Designing a minibinder against a putative alpha/beta hydrolase

The starting design is a 68-residue minibinder with three helices and a short strand. It sits against the N-terminal region and nearby loops of its target, a putative hydrolase or acyltransferase of the alpha/beta superfamily.

Target sequence: MGAAPTIMLRDDAALHVFDTGQGLPIVFQHGLGGDAAQVALNFPDSPSRRRLTVECRAQGGSGAGGKRPFSIGMFANDVLAAADAAGIERFVAGGISMGAAIALHLAARHPARVTALVLVRPAWTFDAAPQNMRPYVEVAELIRDHPLEEARDIFAASATAARFRSEAPDNLASLLGFFARDNASVFAEVMQAIANDGPGVTRAMATGLAIPTLVVGSGIDLVHPLATARELAETIPGAALTEVTPKALDKDRHFTEIRAAIGGFLDRNFNNQDQS

Starting binder sequence: MITEEELLELVYKYSGFDDGIFPDDEGEDPKEAKAFKKILEKPREKNETIVLTIAELRELIEKEMANL

Predicted starting complex, target first:
């Protein structure tokens, strides 16, 4: 049984916030449709690392609120508010997929707040509506336009599903799972809005980042292409790129390698300061 | 007294009064949900964020129910 959340009231939204550990402050965010459990699989939690995670609107146990449209910027502002309420002025920013876009947004738009950047399986570089996120829009439109069982069957028979079945079956499993959510209608609004959005960060802003940066990517992932991770690592000065075993090949190794990469990065950049 | 499970359901179900989680709610909201919505609707100072433990949120909801 995981720790109970605190509840953050933002506008008319009530959001789950998890604040675990002590010491080095880290804000670490889940991907689209994920939750704090997804973060725990990817992040090397320890008593000496204080990790703050917000379950974004309509995701995990958090309510949707009434504000529209959903955006990466809106979610970044919710995360920043949680950090403020926790008394965390400066933090490592990181996350998976959508969470990586949130972290990049925070680093570029609030540089005085971010001490290092961790981008796990990023789906965005700098443009809104990247092609790799189009399957999310396709799923969202089907849920909007059809009863869920019919929507799932239409998607499963689509050219997109056929390609994913052949090339990235782990991604297909995730996409099919969205038809089974008990909040599928409101989450379809999230998917459509986020998949059409971007981190709000230009290439010029990224070339100006002056903080330690880790980018983690893997193959066999059509939603989070390794090329996206490579482009971010090549653009952000001094960024390190670590390629891990694809989840589709070995799930346990995938997460073990991600946690080790993040842990090593944090140790290299912050442990020499911890002797004080 | 509202259980932790009931409270977390209120957060999930009744945050965002016009979302698709309640597509055909023909009945009047339960007293607990009405109280929770009133807490969400209260104006806050610019940039004010309220963070509550489960126990604190339960107390606010129960207090608000007494005022309905």
């Amino acid at each position: 049984m995981g720790a109970a959340p605190t509840i953050m009231l933002r506008d008319d939204a009530a959001l789950h916030v998890f604040d675990t550990g002590q010491g080095l402050p880290i804000v670490f965010q889940h991907g689209l449709g994920g939750d704090a459990a997804q973060v725990a699989l990817n992040f090397p939690d320890s008593p000496s690392r204080r990790r703050l995670t917000v379950e974004c609107r309509a995701q995990g146990g958090s309510g949707a609120g009434g504000k529209r449209p959903f955006s990466i910027g809106m979610f970044a502002n919710d995360v920043l508010a949680a950090a403020d309420a926790a008394g965390i002025e400066r933090f490592v920013a990181g996350g998976i997929s959508m969470g990586a876009a949130i972290a990049l947004h925070l680093a570029a738009r609030h540089p005085a707040r971010v001490t290092a950047l961790v981008l796990v399986r990023p789906a965005w570089t700098f443009d809104a509506a990247p092609q790799n996120m189009r399957p999310y829009v396709e799923v969202a439109e089907l849920i909007r336009d059809h009863p869920l069982e019919e929507a799932r069957d239409i998607f499963a028979a689509s050219a997109t599903a056929a390609r994913f079945r052949s090339e990235a079956p782990d991604n297909l499993a995730s996409l099919l799972g969205f038809f089974a959510r008990d909040n599928a209608s409101v989450f379809a609004e999230v998917m459509q809005a986020i998949a059409n959005d971007g981190p709000g960060v230009t290439r010029a802003m990224a070339t100006g980042l002056a903080i330690p940066t880790l980018v983690v990517g893997s193959g066999i992932d059509l939603v989070h292409p390794l090329a996206t991770a490579r482009e971010l690592a090549e653009t952000i000065p001094g960024a390190a790129l670590t390629e891990v075993t694809p989840k589709a090949l070995d799930k346990d190794r995938h997460f073990t390698e991600i946690r080790a990469a993040i842990g090593g990065f944090l140790d290299r950049n912050f442990n020499n300061q911890d002797q004080s | 007294m509202i259980t932790e499970e009931e409270l977390l359901e209120l957060v999930y179900k009744y945050s965002g009064f016009d979302d698709g989680i309640f597509p055909d709610d023909e009945g009047e909201d339960p007293k607990e949900a009405k109280a929770f919505k009133k807490i969400l609707e209260k104006p806050r100072e610019k940039n004010e964020t309220i963070v509550l433990t489960i126990a604190e949120l339960r107390e606010l909801i129960e207090k608000e129910m007494a005022n309905l």

The binder's strand pairs with a target strand, with backbone hydrogen bonds from Ile50 to target Leu9 and from Leu52 to target Ile7. Binder residues Val11, Ile54 and Leu57 gather around that same Ile7, while binder Tyr12 reaches target loop residues Gly61, Asp182 and Asn183.

All structures here are computed, and each verdict on binding is predicted from the modeled interface rather than measured. Every variant is compared with the parent sequence, meaning the best design so far. Residues belong to the binder unless marked as the target's.

1. Q: What happens with lysine in place of both Ile50 and Asn67? A: Predicted affinity increases, and this variant becomes the parent sequence. Lys50 gives up isoleucine's packing against target Leu9 but keeps the backbone hydrogen bond, and Leu40 now meets that leucine. Position 67 has no lasting target contact before or after. Neither replacement can be credited alone.

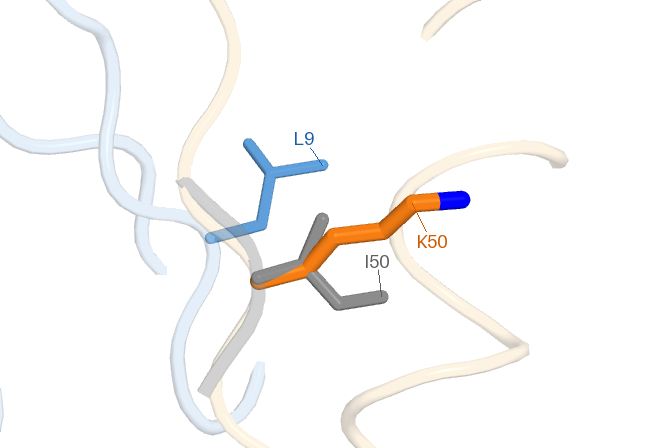
Lysine in place of Ile50 beside target Leu9, with the old side chain gray, the new one orange and the target residue blue. Dashes in these pictures mark polar contacts in a single prediction; only those that persist from model to model count as bonds in the text.

2. Q: How about serine in place of Thr3 and phenylalanine in place of Leu10? A: The pair is expected to reduce affinity greatly. Neither position steadily touches the target, so the effect is probably indirect. Elsewhere, Ser15 loses a backbone hydrogen bond to target Gly65, and Ile21 and Phe36 leave target Val186 and Ala14, respectively.

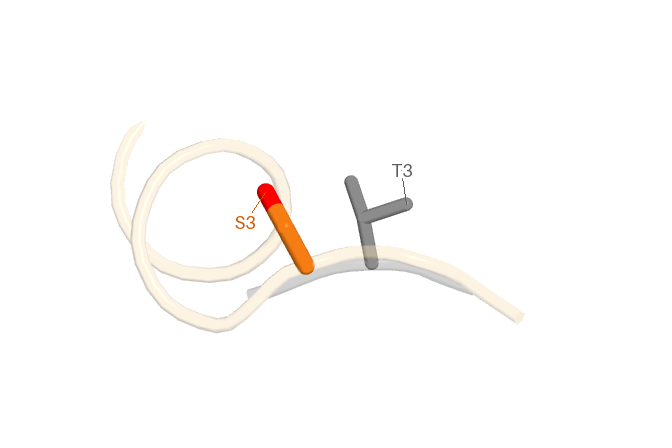
Serine in place of Thr3, with no target residue close enough to draw.

3. Q: What do aspartate in place of Ser15 and valine in place of Lys50 do? A: Predicted affinity is about the same, so the parent sequence stays. Asp15 loses serine's hydrogen bonds to target Asp12, Ala14 and Gly65. Val50 adds packing against target Leu9, and Tyr14 gains a backbone bond to target Ala64, which may compensate.

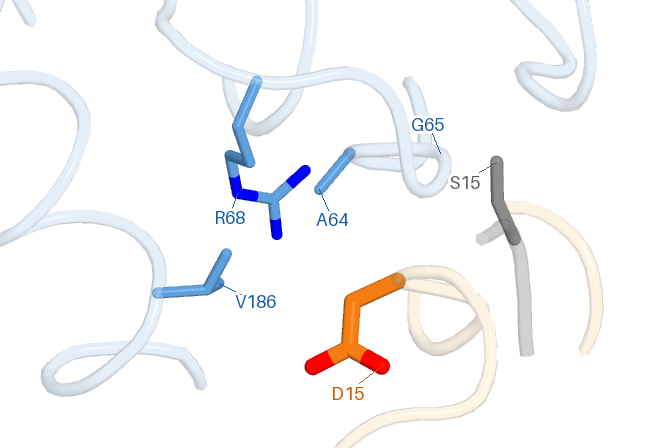
Aspartate in place of Ser15 near target Ala64, Gly65, Arg68 and Val186, with the old binder laid onto the new pose.

4. Q: What follows from valine in place of Thr49? A: Predicted affinity decreases. Threonine rests against target Met8 and hydrogen-bonds to target Arg10. Valine touches both but has no hydroxyl for that bond, and Leu40 also loses contact with target Leu9. Either loss could contribute in this setting.

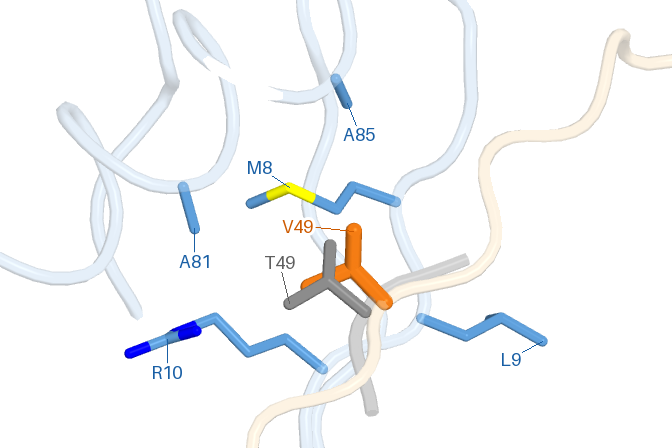
Valine in place of Thr49, with target Met8, Leu9, Arg10, Ala81 and Ala85.

5. Q: And valine in place of both Pro43 and Thr49? A: This combination is expected to enhance affinity, and both replacements carry forward. Pro43, in the second helix, only grazes the target, whereas Val43 settles against target Leu9. Val49 again touches target Met8 and Arg10. Since Val43 is all that separates this variant from the previous one, it accounts for the turnaround, plausibly through better nonpolar packing or removal of a helix-straining proline.

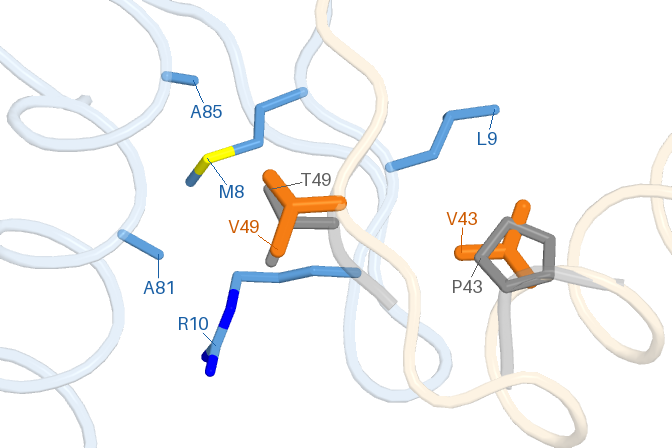
Valine in place of Pro43 and Thr49, near target Met8, Leu9 and Arg10.

6. Q: Does isoleucine in place of Leu68 matter? A: Predicted affinity hardly moves, and the replacement is not kept. Neither side chain at the binder's C-terminus has a stable contact with the target.

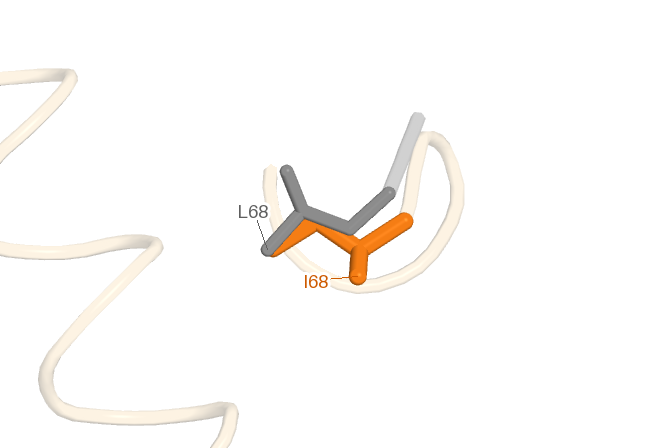
Isoleucine in place of Leu68, with no target residue in drawing range.

7. Q: What about glutamine in place of Tyr12 and isoleucine in place of Leu57? A: Together they are expected to reduce affinity. Gln12 stays against target Gly61 and hydrogen-bonds to the backbone of target Gly60, but loses tyrosine's contacts with target Asp182 and Asn183. Ile57 still meets target Ile7. That makes position 12 the likelier cause, though it is not isolated.

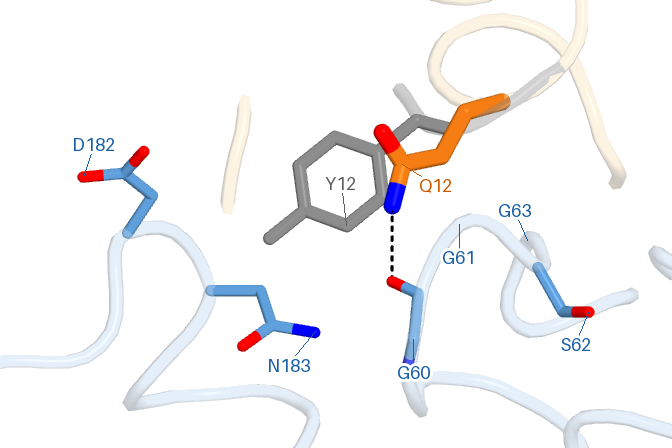
Glutamine in place of Tyr12, with target Gly60 through Gly63, Asp182 and Asn183.

8. Q: How does the binder fare with isoleucine in place of Val51 and phenylalanine in place of Leu57? A: Predicted affinity is essentially unchanged, and the parent sequence stands. Ile51 keeps valine's contacts with target Thr6 and Met8 and also reaches target Ala85. Phe57, like leucine, lies against target Ile7. There seems to be room for these larger nonpolar groups, without a net reward.

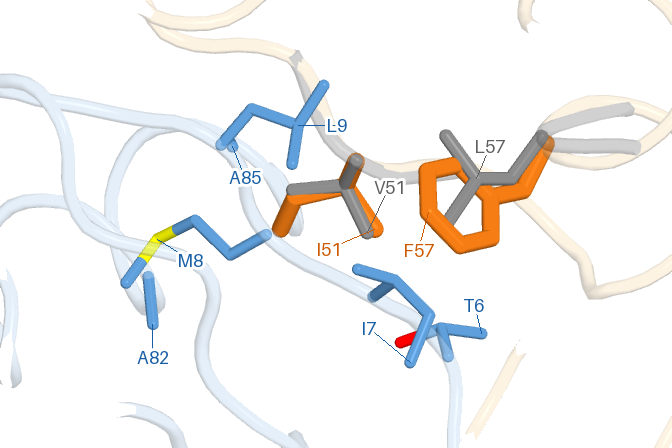
Isoleucine in place of Val51 and phenylalanine in place of Leu57, near target Thr6 through Leu9, Ala82 and Ala85.

9. Q: What comes of tyrosine in place of Glu48 and aspartate in place of Thr53? A: Predicted affinity decreases sharply. These loop positions flank the binder's strand. Before and after, position 48 only brushes target Leu9 and position 53 only brushes target Thr6, so the contacts do not explain the drop.

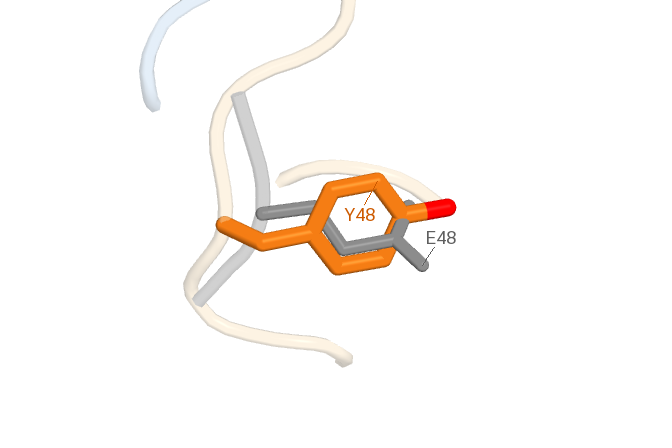
Tyrosine in place of Glu48, with no target residue near enough to show.

10. Q: What happens with serine in place of Val11 and tryptophan in place of Gly16? A: Affinity is expected to fall steeply. Valine's packing against target Ile7 and Ala14 gives way to a serine hydrogen bond with target His16, and Trp16 finds no steady partner. The binder shifts, and Tyr12 loses target Asp182 and Asn183. Removing a nonpolar anchor, replacing a flexible loop glycine, or both could be responsible.

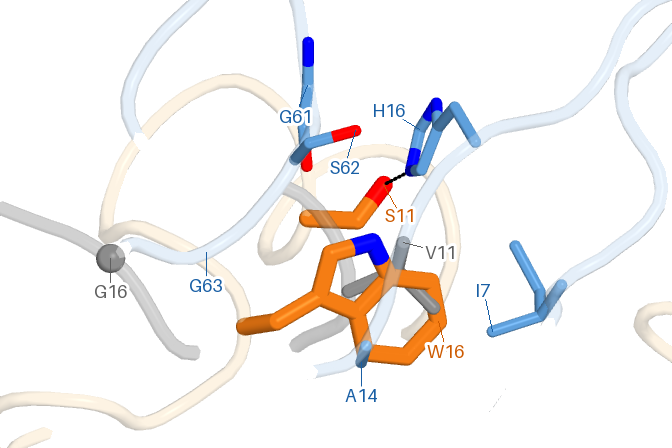
Serine in place of Val11 and tryptophan in place of Gly16 near target Ile7, Ala14 and His16, with the old binder laid onto the new pose.

11. Q: How about tryptophan in place of Tyr12 and methionine in place of Ile39? A: Predicted affinity decreases. Trp12 covers the same target residues as tyrosine but lacks its hydrogen bond to target Asp182. Met39 makes fuller contact with target Leu9 than isoleucine does. Tyrosine may simply fit its site better, although the methionine could share the blame.

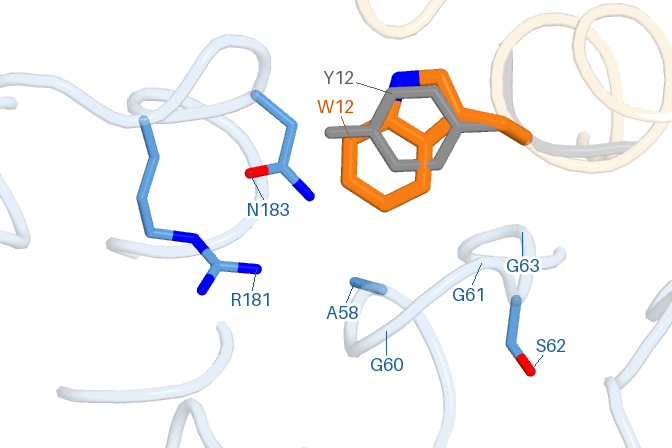
Tryptophan in place of Tyr12, near target Gly60 through Gly63, Arg181 and Asn183.

12. Q: What does phenylalanine in place of Leu10 do alone? A: It is expected to enhance affinity and joins the parent sequence. Position 10 still makes no persistent target contact, but Tyr14 gains packing and a hydrogen bond with target Asp12, plus a backbone bond with target Ala64. Other contacts go, including Phe36 with target Ala14. The ring may act by repositioning the loop after the first helix. Variant 2 also includes Phe10, but with Ser3 and an earlier parent sequence, so context appears to matter.

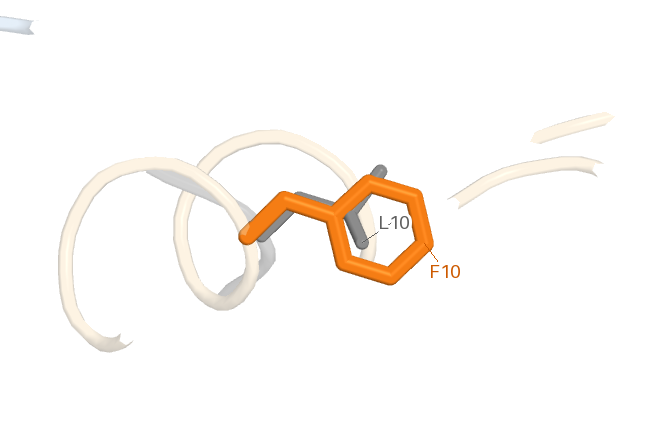
Phenylalanine in place of Leu10, with no target residue close enough to draw.

13. Q: What follows from leucine in place of Ile54 and alanine in place of Met65? A: The pair is expected to reduce affinity. Leu54 reaches target Ile7, where Ile54 only skims target Pro5, and position 65 stays off the interface. Meanwhile Val11 loses target Ala14 and Gly63, and Tyr12 loses target Asn183. These losses along the first helix may outweigh the new packing.

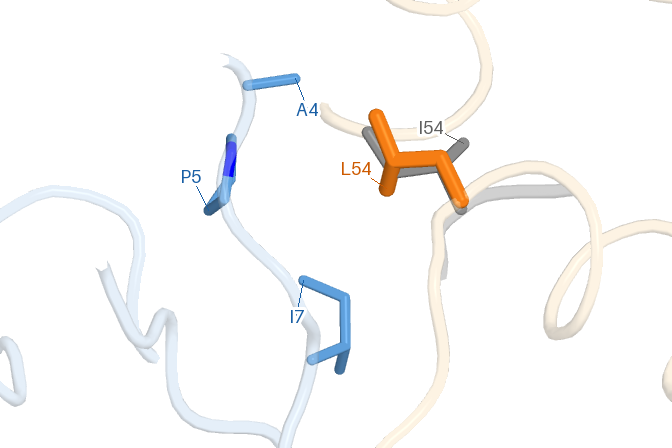
Leucine in place of Ile54, with target Ala4, Pro5 and Ile7.

14. Q: And methionine in place of Lys50 with valine in place of Leu57? A: A large decrease in affinity is predicted. Met50 keeps the backbone bond to target Leu9, and Val57 still touches target Ile7, so the local contacts explain little. Farther away, Tyr14 lets go of target Asp12 and Val11 loses its backbone bond to target Gly63, which may contribute.

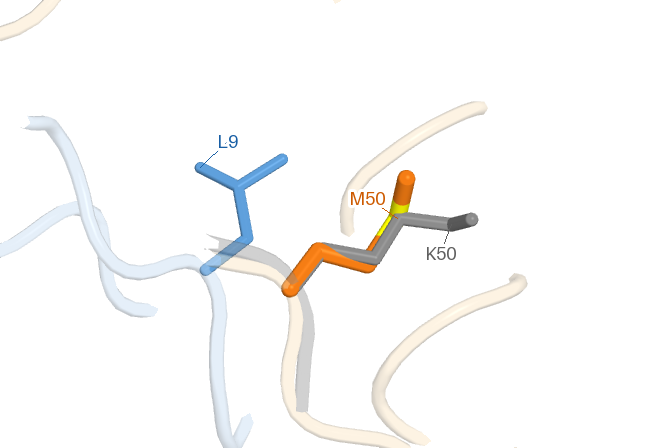
Methionine in place of Lys50, beside target Leu9.

15. Q: What do proline in place of Phe17 and threonine in place of Asp25 do? A: Predicted affinity stays roughly level, and neither is adopted. Both loop positions are peripheral: residue 17 just grazes target Asp12 in either form, and residue 25 has no steady target partner.

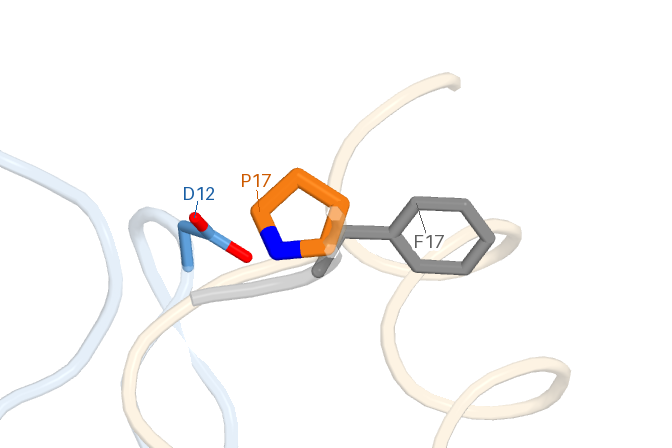
Proline in place of Phe17, beside target Asp12.

16. Q: What about leucine in place of Lys50 and valine in place of Ile54? A: They are expected to reduce affinity substantially. Leu50 retains the backbone bond to target Leu9 and adds side-chain contact with it, while Val54, like isoleucine, scarcely reaches target Pro5. Nothing in these contacts accounts for the loss.

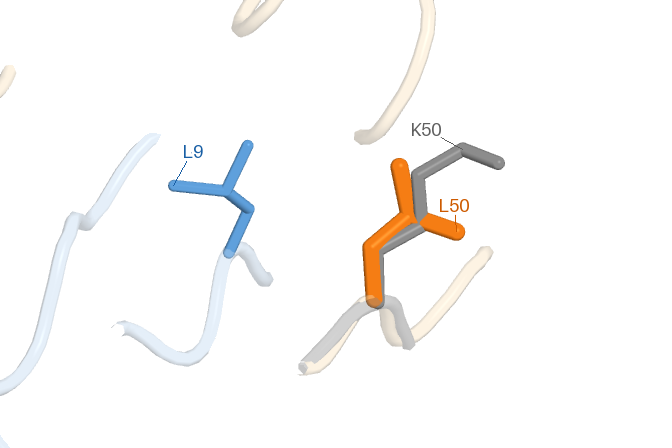
Leucine in place of Lys50, beside target Leu9.

17. Q: What happens with asparagine in place of Val11 and methionine in place of Val51? A: Predicted affinity decreases greatly. Asn11 trades valine's contacts with target Ile7, Ala14 and Gly63 for a hydrogen bond to the backbone of target Gly61, and Tyr14 loses target Asp12. Met51 keeps its neighbors and adds target Val17 and Ala85. As in variant 10, a polar residue at position 11 seems a poor match for a nonpolar patch, though neither variant isolates it.

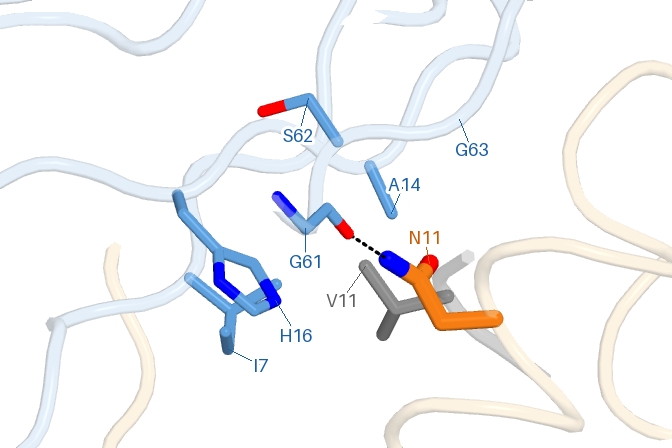
Asparagine in place of Val11, with target Ile7, Ala14, His16 and Gly61 through Gly63.

The best design overall is variant 12, whose predicted affinity is far above that of the starting design. It carries the replacements Phe10, Val43, Val49, Lys50 and Lys67.

Final binder sequence: MITEEELLEFVYKYSGFDDGIFPDDEGEDPKEAKAFKKILEKVREKNEVKVLTIAELRELIEKEMAKL

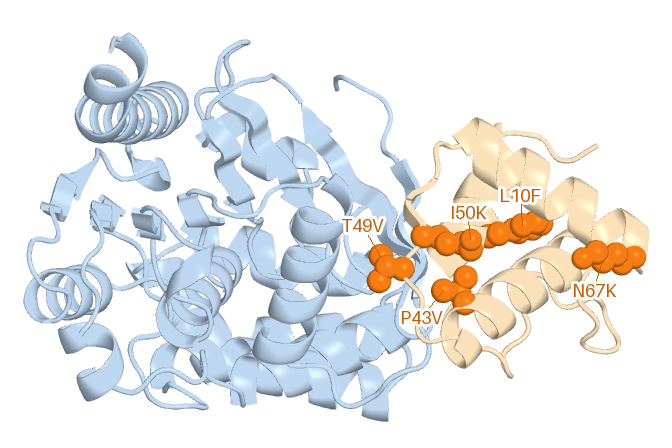
The whole final complex, with the target pale blue, the binder pale orange and side chains that differ from the start as orange spheres.

So what does this target want from a binder? The predictions favor a short strand whose backbone, at positions 50 and 52, pairs with target Leu9 and Ile7, surrounded by nonpolar side chains. Val11 and Leu57 cover target Ile7, Leu40 and Val43 cover target Leu9, and Val49 and Val51 flank target Met8. Val49 is favored only in company with Val43.

At the target's loops, the predictions favor tyrosines, which offer both a ring for packing and a polar tip. Tyr12 spans target Gly61, Asp182 and Asn183. Tyr14, apparently helped by Phe10, hydrogen-bonds to target Asp12, which also forms a salt bridge with the positively charged Arg44.

The cautions come from paired replacements and are less certain. The predictions lean against polar residues at position 11, replacing Tyr12 or Ile54, and putting beta-branched residues at position 57. They also give no reason to trade Lys50 for a nonpolar residue, even one that touches more of the target.